Reading an antibody interface with a RelE/ParE family toxin

A tryptophan sits on a strand of the target, a type II toxin-antitoxin system RelE/ParE family toxin from Pseudomonadota, beside a helix bearing histidine, tyrosine and arginine. An antibody Fv is modelled against this surface. All structures here are computed, and every outcome is an assessment of the predicted interface rather than a measurement.

Target: MESKHSWPVIWTPRAHAEYLSAVRYIAAERPAIAIEQGNLVRQAAGGLADYPRVGRPGRRRGTRELVVPGTPLIVVYRIQEQEARQIQIIRFLHGAQ

Starting antibody: VH: EVKLVESEGGLVQPGSSMKFSCTASGFTFSIYDMAWVRQVPGKGLEWVANIYSGGSSTDYLDSLKSRFIISRDNAKNILYLQMSSLKSEDTATYYCARQENPLPFDYWGQGTTLTVSS VL: DIVMTQSQKFMSTSVGDRVSVTCKASQNINNFLAWYQQKPGQSPKALIYSASYRQSGVPDRFTGSGSGTDFTLTINNVQSEDLAYFCQQTDTTKYTFGGGTKLEIK

Predicted complex (target, then binder):
């Protein structure tokens, strides 16, 4: 029996709040760009389910950073292997931060 | 204690205008984003508009942009909804709501009913 | 727009039962989902945010689960005032709600 198990991808409340702030800011001036970048974020974060180690090592121990392709946006996450096997997105940042 | 109190509703004719206010207390109003959400009797909820804490940035349900204006007075702790060219489909209970990050609507007023009928 | 579908408009149940209310999003919204309760004659009350986190003061008989497109609110020990539940996506600034699920208590 061979099967691949995708990792569940879960956003913390802080990362969720940061994502909403980013979407609001972009949408206020450029709604079409907000939709486009939101789709790119979904694709990039969704890819972590199958490729959890694609992000570069993060600034804090035990974290990784994924630059969302075609955007200045960064997903900061950790891979949780104990208890609940999941990808936990803990921050959502603009690249100039 | 957080409180949100909407102004009295009413019965108006199609084509009329009306303005709702919502008086906020029990929190620092000026630093919270605020919204209006409406509910048609027997139907689900529909988001109407947001106004961000600075007061200059707003967002609307696309179908309402041309007729509805959200505004706020941070000195008086009042949120407003100006409605013009009212139609029968605008008949609903209107709620003033506070947005708590990441939950969009953590406190709601008691609601105020607008009836648009000829 | 992101369409939120609550396929069961009404559910019959009894005090003390366990029920599951479902909500489906038209596209992946991660865990960006909120649940609200509404009692007759009252405004909605926030229960769950980010799919599974309970709002302060909400009893642990309410649990949220799911991510992506399929979400569930599980209500243990249904009480006589547990009447209507709405889901809401928070993936975009143009929020949309499910049509609601009303519990009919026997």
């Amino acid at each position: 029996m061979e099967s691949k198990h995708s990792w569940p991808v879960i956003w913390t409340p802080r990362a969720h709040a940061e994502y909403l702030s980013a979407v609001r800011y972009i949408a206020a001036e450029r709604p079409a760009i907000a939709i486009e970048q939101g789709n790119l974020v979904r694709q990039a974060a969704g890819g972590l389910a199958d490729y959890p180690r694609v992000g570069r090592p993060g600034r804090r121990r035990g974290t990784r950073e994924l630059v969302v392709p075609g955007t200045p946006l960064i997903v900061v996450y950790r891979i949780q292997e104990q208890e609940a096997r999941q990808i936990q997105i803990i921050r959502f940042l603009h690249g100039a931060q | 204690e957080v409180k949100l109190v909407e102004s009295e509703g009413g019965l108006v004719q199609p084509g009329s205008s009306m303005k709702f206010s919502c008086t906020a207390s029990g929190f620092t109003f000026s630093i919270y984003d605020m919204a209006w959400v409406r509910q048609v009797p027997g139907k689900g909820l529909e988001w109407v508009a947001n106004i961000y804490s600075g007061g200059s940035s707003t967002d609307y349900l696309d179908s309402l942009k041309s007729r509805f204006i959200i505004s706020r007075d941070n000195a008086k702790n009042i949120l407003y909804l100006q409605m013009s060219s009212l139609k029968s489909e605008d008949t609903a209970t209107y709620y003033c709501a506070r947005q708590e990050n990441p939950l969009p609507f953590d406190y709601w007023g008691q609601g105020t009913t607008l009836t648009v009928s000829s | 727009d992101i369409v939120m579908t609550q396929s069961q408009k009404f559910m019959s149940t009894s005090v003390g039962d366990r029920v599951s209310v479902t909500c489906k999003a038209s596209q992946n919204i991660n865990n960006f989902l909120a649940w609200y309760q509404q009692k007759p004659g009252q405004s909605p009350k926030a229960l769950i945010y980010s799919a599974s986190y309970r709002q302060s003061g909400v009893p642990d008989r309410f649990t949220g689960s799911g991510s992506g497109t399929d979400f569930t609110l599980t209500i243990n020990n249904v009480q006589s005032e547990d009447l209507a539940y709405f889901c809401q996506q928070t993936d975009t600034t143009k929020y949309t709600f499910g049509g609601g699920t009303k519990l009919e208590i026997k």

Numbering is sequential along each chain. Antibody residues are marked heavy or light; unmarked residues belong to the toxin. Each variant is compared with the reference, the best design so far.

Problem: Light Thr90, in CDR-L3, hydrogen-bonds to His16 on the helix. What does Thr90Gln do?

Solution: The modelled interface improves, and this variant becomes the reference. Glutamine packs against His16 and makes a hydrogen bond involving backbone, so its extra reach probably gives a closer fit.

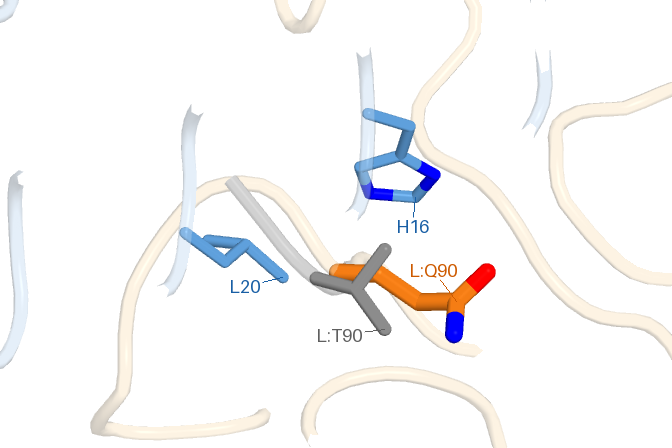
Light Thr90Gln near His16 and Leu20, with the old side chain gray, the new one orange and target residues blue. These views use one predicted model apiece and draw its polar contacts as dashes; the text counts only contacts that most of the models share.

Problem: Light Asn31, in CDR-L1, lies against Ile10 and Trp11 and hydrogen-bonds to the Trp11 backbone. How does Asn31Met fare?

Solution: It scores far below the reference, with no reliable placement on the toxin. Methionine lacks the amide that pairs with the strand, a likely cause.

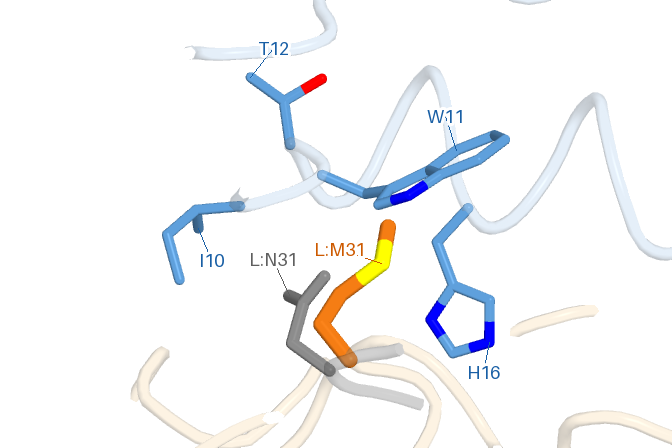
Light Asn31Met, overlaid on the reference pose, with Ile10 and Trp11.

Problem: Light Ser50, in CDR-L2, hydrogen-bonds to His16. What follows from Ser50Tyr?

Solution: The modelled interface deteriorates sharply, and the binding arrangement becomes uncertain. Tyrosine retains a hydroxyl, but on a ring that may be too bulky here.

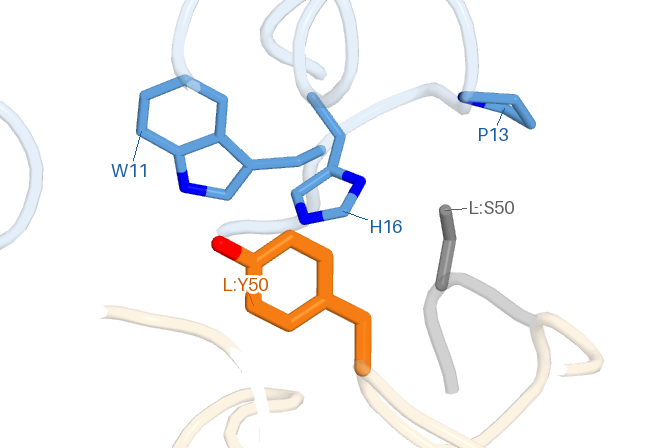
Light Ser50Tyr with Trp11, Pro13 and His16.

Problem: Light Phe32, in CDR-L1, rests against Trp11, His16 and Tyr19. What happens when Phe32Tyr adds a hydroxyl?

Solution: The variant scores far below the reference and has no dependable pose. The ring's tip may lack room, or a partner, for a polar group.

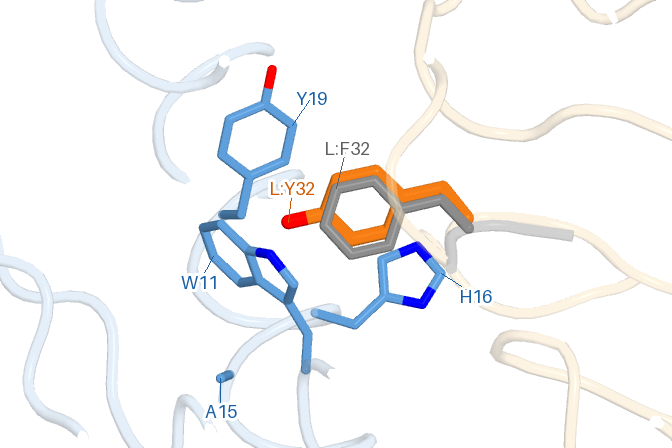
Light Phe32Tyr, overlaid on the reference pose, with Trp11, His16 and Tyr19.

Problem: Heavy Tyr52, in CDR-H2, leans on Arg24. How does Tyr52Arg compare?

Solution: It scores below the reference. Arginine still packs there, but brings two positive charges together, and heavy Asn101 loses its hydrogen bond to Ser21. Repulsion is a plausible explanation.

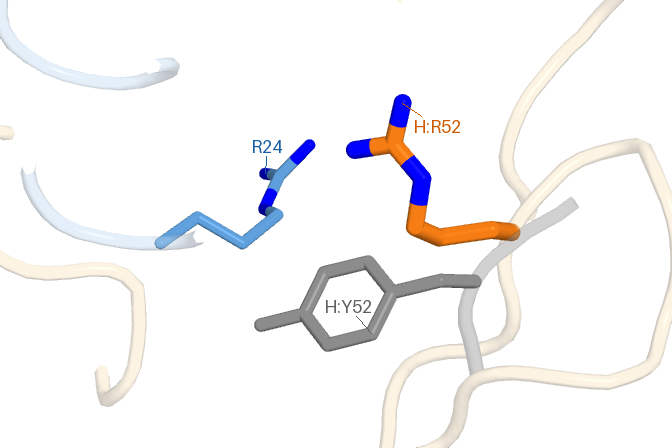
Heavy Tyr52Arg beside Arg24.

Problem: Heavy Asn101, in CDR-H3, hydrogen-bonds to Ser21. What comes of lengthening it with Asn101Gln?

Solution: The modelled interface deteriorates. Glutamine settles against Leu20 and gives up the bond, suggesting that the shorter amide is better spaced for Ser21.

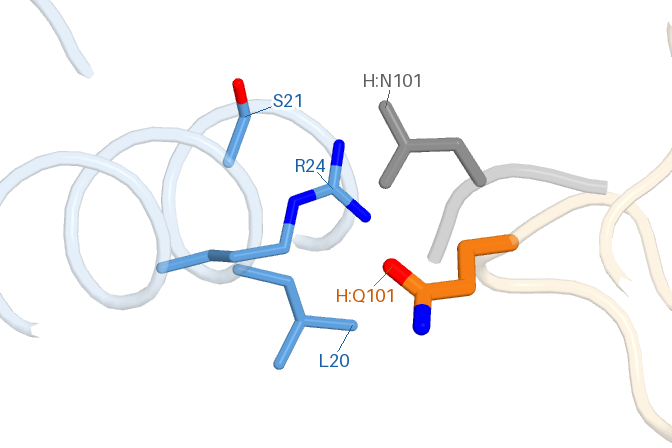
Heavy Asn101Gln with Leu20, Ser21 and Arg24.

Problem: Return to light Phe32, among Trp11, His16 and Tyr19. What about Phe32Asn?

Solution: This swap scores far below the reference, leaving the antibody's position unresolved. A small polar group probably cannot replace the ring's broad nonpolar surface.

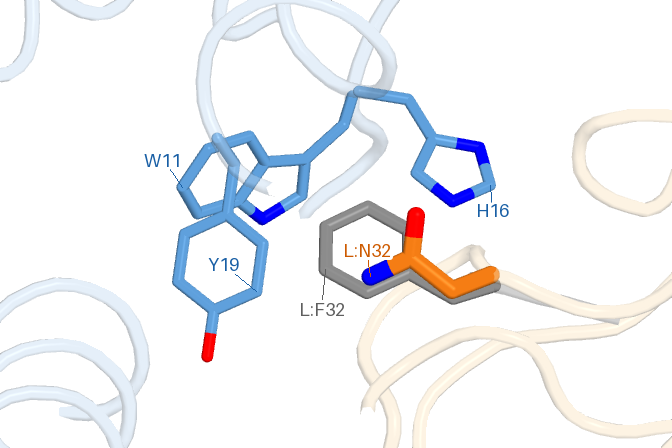
Light Phe32Asn, overlaid on the reference pose, with Trp11, His16 and Tyr19.

Problem: Light Asp91, in CDR-L3, forms a salt bridge with Arg42. Where does Asp91Ile land?

Solution: It scores below the reference. Isoleucine packs against Tyr19 and Arg42, with a backbone hydrogen bond to Tyr19. Heavy Gln99 and light Tyr95 gain bonds to Arg24, while light Asn28 leaves Arg42. These contacts do not clearly explain the decline, though the branched side chain may fit awkwardly.

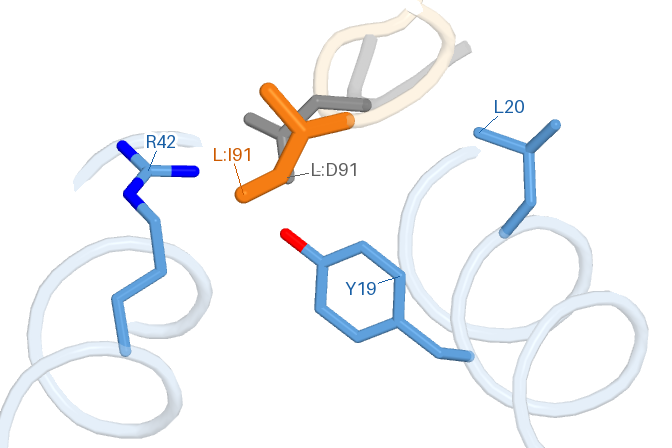
Light Asp91Ile with Tyr19, Leu20 and Arg42.

Problem: Light Asn31 touches Ile10 and bonds to the backbone of Trp11. How does the aromatic swap Asn31Tyr do?

Solution: The modelled interface deteriorates greatly, and no trustworthy pose emerges. A distant hydroxyl seems a poor substitute for a short amide.

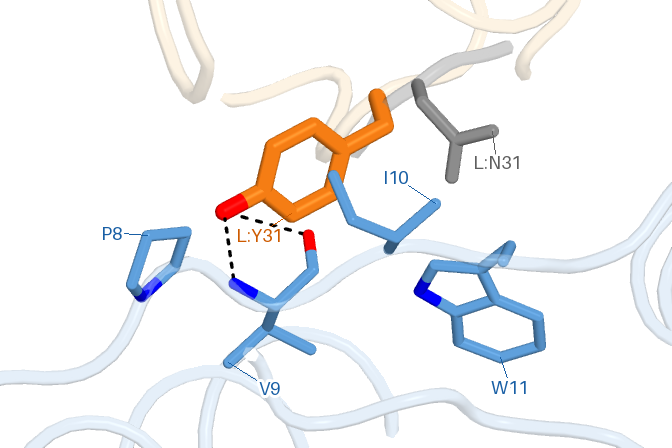
Light Asn31Tyr with Val9, Ile10 and Trp11.

Problem: Heavy Ser57, in CDR-H2, has no consistent contact with the toxin. What is the effect of Ser57Arg?

Solution: The variant scores about level with the reference, which stays. Arginine reaches Ala28, but this peripheral contact apparently adds little.

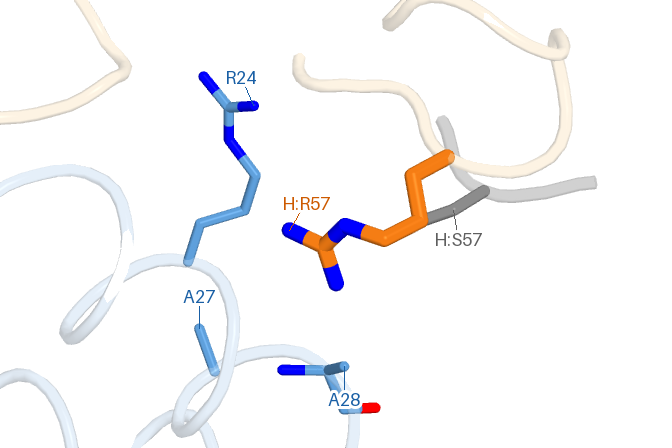
Heavy Ser57Arg with Arg24, Ala27 and Ala28.

Problem: Light Phe32 spans Trp11, His16 and Tyr19. How does the nonpolar swap Phe32Leu compare?

Solution: It scores below the reference. Leucine keeps Trp11 and His16 but misses Tyr19. Light Asn30 gains contact with Val9 and a hydrogen bond to Trp11, while light Ser50 loses its His16 bond and light Asn28 leaves Arg42. Leucine probably fills the space only partly.

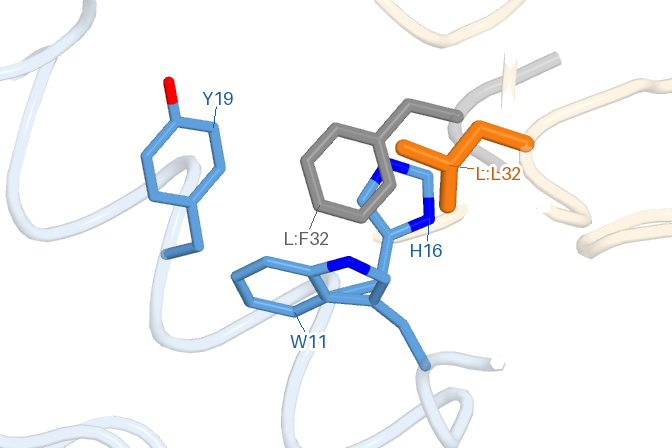
Light Phe32Leu with Trp11, His16 and Tyr19.

Problem: Consider light Asn31 again, against Ile10 and Trp11. What does Asn31Phe give?

Solution: Phenylalanine scores far below the reference, without a credible docked arrangement. Like methionine and tyrosine, it is larger and lacks the amide, so crowding and the missing backbone bond cannot be separated as causes.

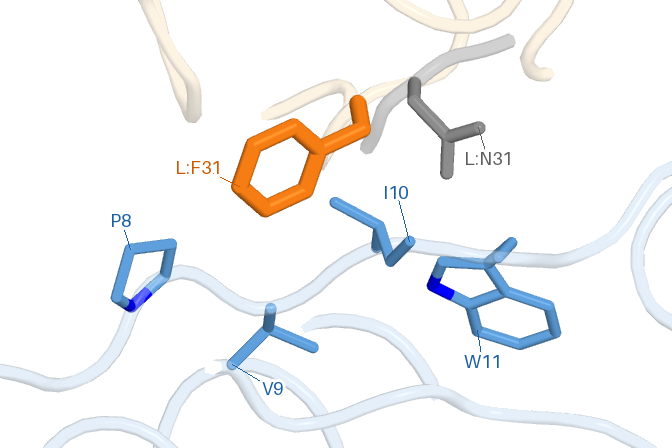
Light Asn31Phe with Val9, Ile10 and Trp11.

Problem: Light Asp91 pairs its charge with Arg42. What happens with Asp91Ala?

Solution: The modelled interface improves greatly, and this variant, which retains light Gln90, becomes the reference. Alanine packs against Arg42 and makes backbone hydrogen bonds with Tyr19 and Arg42. Light Gln27 gains a hydrogen bond to Arg42, and light Asn30 bonds to Trp11 and the Arg42 backbone, although light Asn28 no longer packs on Arg42. Since isoleucine also removes the charge yet scores below aspartate, small size is the likelier advantage, letting the light loops settle around Arg42.

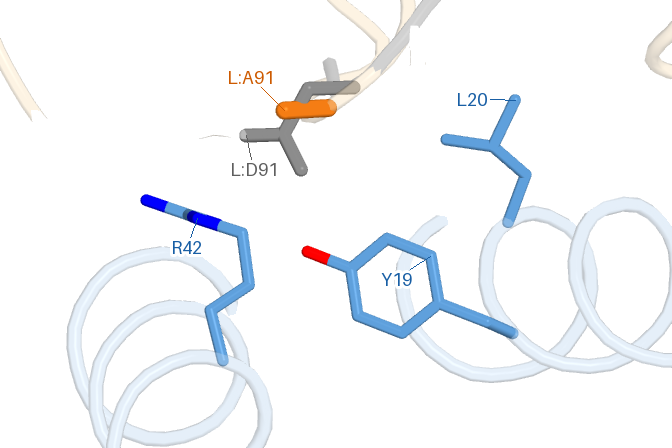
Light Asp91Ala with Tyr19, Leu20 and Arg42.

Problem: Heavy Ser57 still has no steady partner. What does Ser57Asn change?

Solution: The modelled interface is essentially unchanged, and the reference stays. Asparagine only grazes Arg24 and Ala28, consistent with a position on the rim.

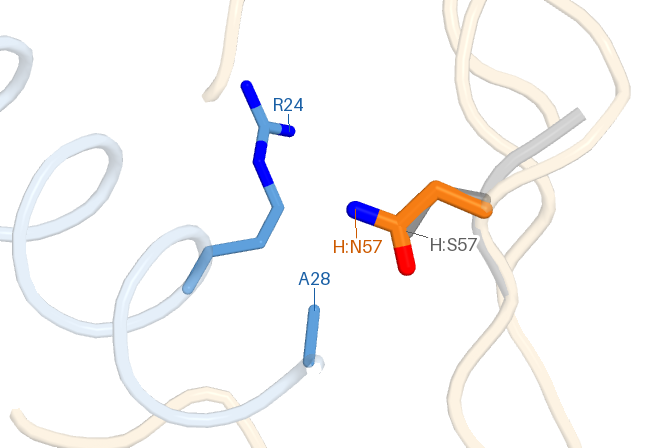
Heavy Ser57Asn with Arg24 and Ala28.

Problem: Heavy Pro102, in CDR-H3, sits against His16, Ala17 and Leu20. How does Pro102Trp fare?

Solution: It scores far below the reference, and its placement is unreliable. Tryptophan may crowd the helix, and removing proline may also loosen the loop.

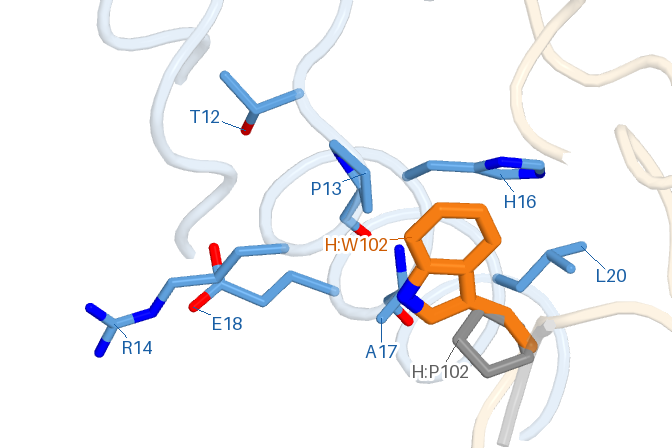
Heavy Pro102Trp, overlaid on the reference pose, with His16, Ala17 and Leu20.

Problem: Light Phe32 now touches Arg42 as well as Trp11, His16 and Tyr19. What does Phe32Tyr do in this setting?

Solution: Again the modelled interface deteriorates severely, with no convincing pose. The hydroxyl appears unwelcome whichever residue, aspartate or alanine, occupies light position 91.

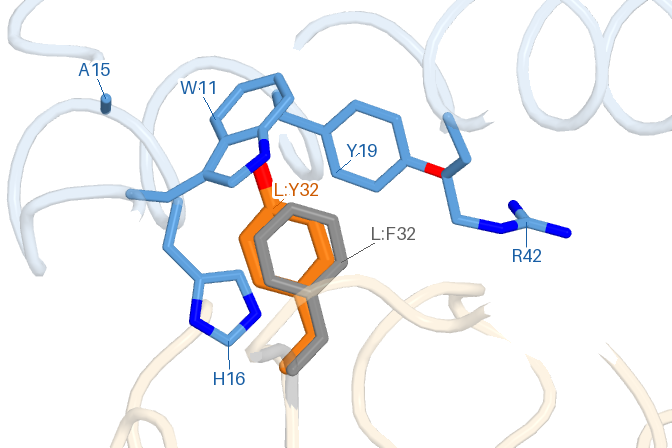
Light Phe32Tyr, overlaid on the reference pose, with Trp11, His16, Tyr19 and Arg42.

Problem: Light Ser50 keeps its hydrogen bond to His16. What results from Ser50Gln?

Solution: The variant scores far below the reference and cannot be positioned with confidence. Glutamine and tyrosine can both hydrogen-bond, so their shared difficulty is probably size.

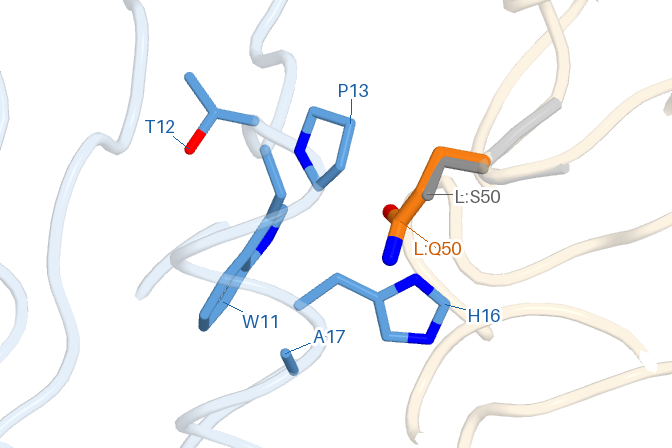
Light Ser50Gln with Trp11, Pro13 and His16.

Problem: Light Asn30, in CDR-L1, packs against Trp11 and Arg42, hydrogen-bonding to the former and to the latter's backbone. What does Asn30Asp do?

Solution: It scores about the same, so the reference stays. Aspartate keeps the packing and the Trp11 bond, but the backbone bond disappears, as does light Gln27's bond to Arg42. Attraction to the nearby positive charge may offset those losses.

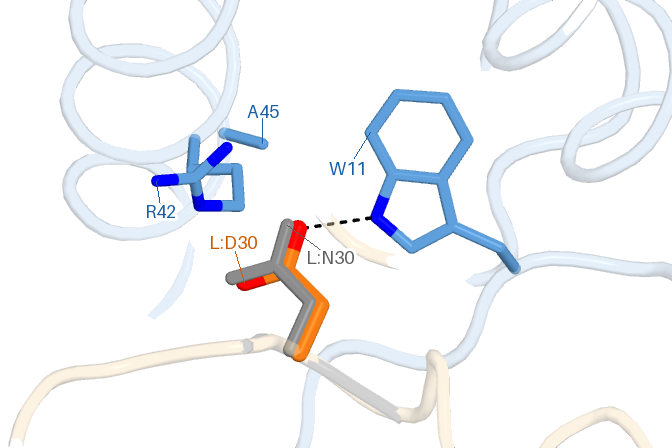
Light Asn30Asp with Trp11, Arg42 and Ala45.

The best design overall carries light Thr90Gln and light Asp91Ala. It scores far above the start, with a confidently predicted interface.

Final antibody: VH: EVKLVESEGGLVQPGSSMKFSCTASGFTFSIYDMAWVRQVPGKGLEWVANIYSGGSSTDYLDSLKSRFIISRDNAKNILYLQMSSLKSEDTATYYCARQENPLPFDYWGQGTTLTVSS VL: DIVMTQSQKFMSTSVGDRVSVTCKASQNINNFLAWYQQKPGQSPKALIYSASYRQSGVPDRFTGSGSGTDFTLTINNVQSEDLAYFCQQQATTKYTFGGGTKLEIK

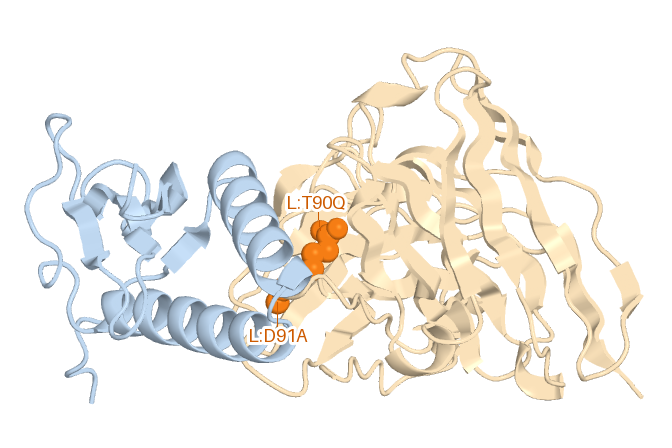
The whole final complex, with the toxin pale blue, the antibody pale orange and side chains that differ from the start as orange spheres.

What does this toxin want from a binder? Around Trp11, His16 and Tyr19, the predictions favor a short amide at light 31 for the strand backbone, an unsubstituted aromatic ring at light 32, a small hydroxyl at light 50 and glutamine at light 90. Beside Arg42 they favor alanine at light 91, even over a salt bridge, while light 30 accepts asparagine or aspartate.

Along the helix, the models favor compact heavy Pro102, heavy Asn101 for Ser21, and heavy Tyr52 against Arg24, which also forms a salt bridge with heavy Asp33. Heavy 57 makes little difference in the swaps tried. The predictions argue against extra bulk at light 31, 50 and 91 or heavy 101 and 102, a smaller or more polar residue at light 32, and a positive charge at heavy 52, facing Arg24.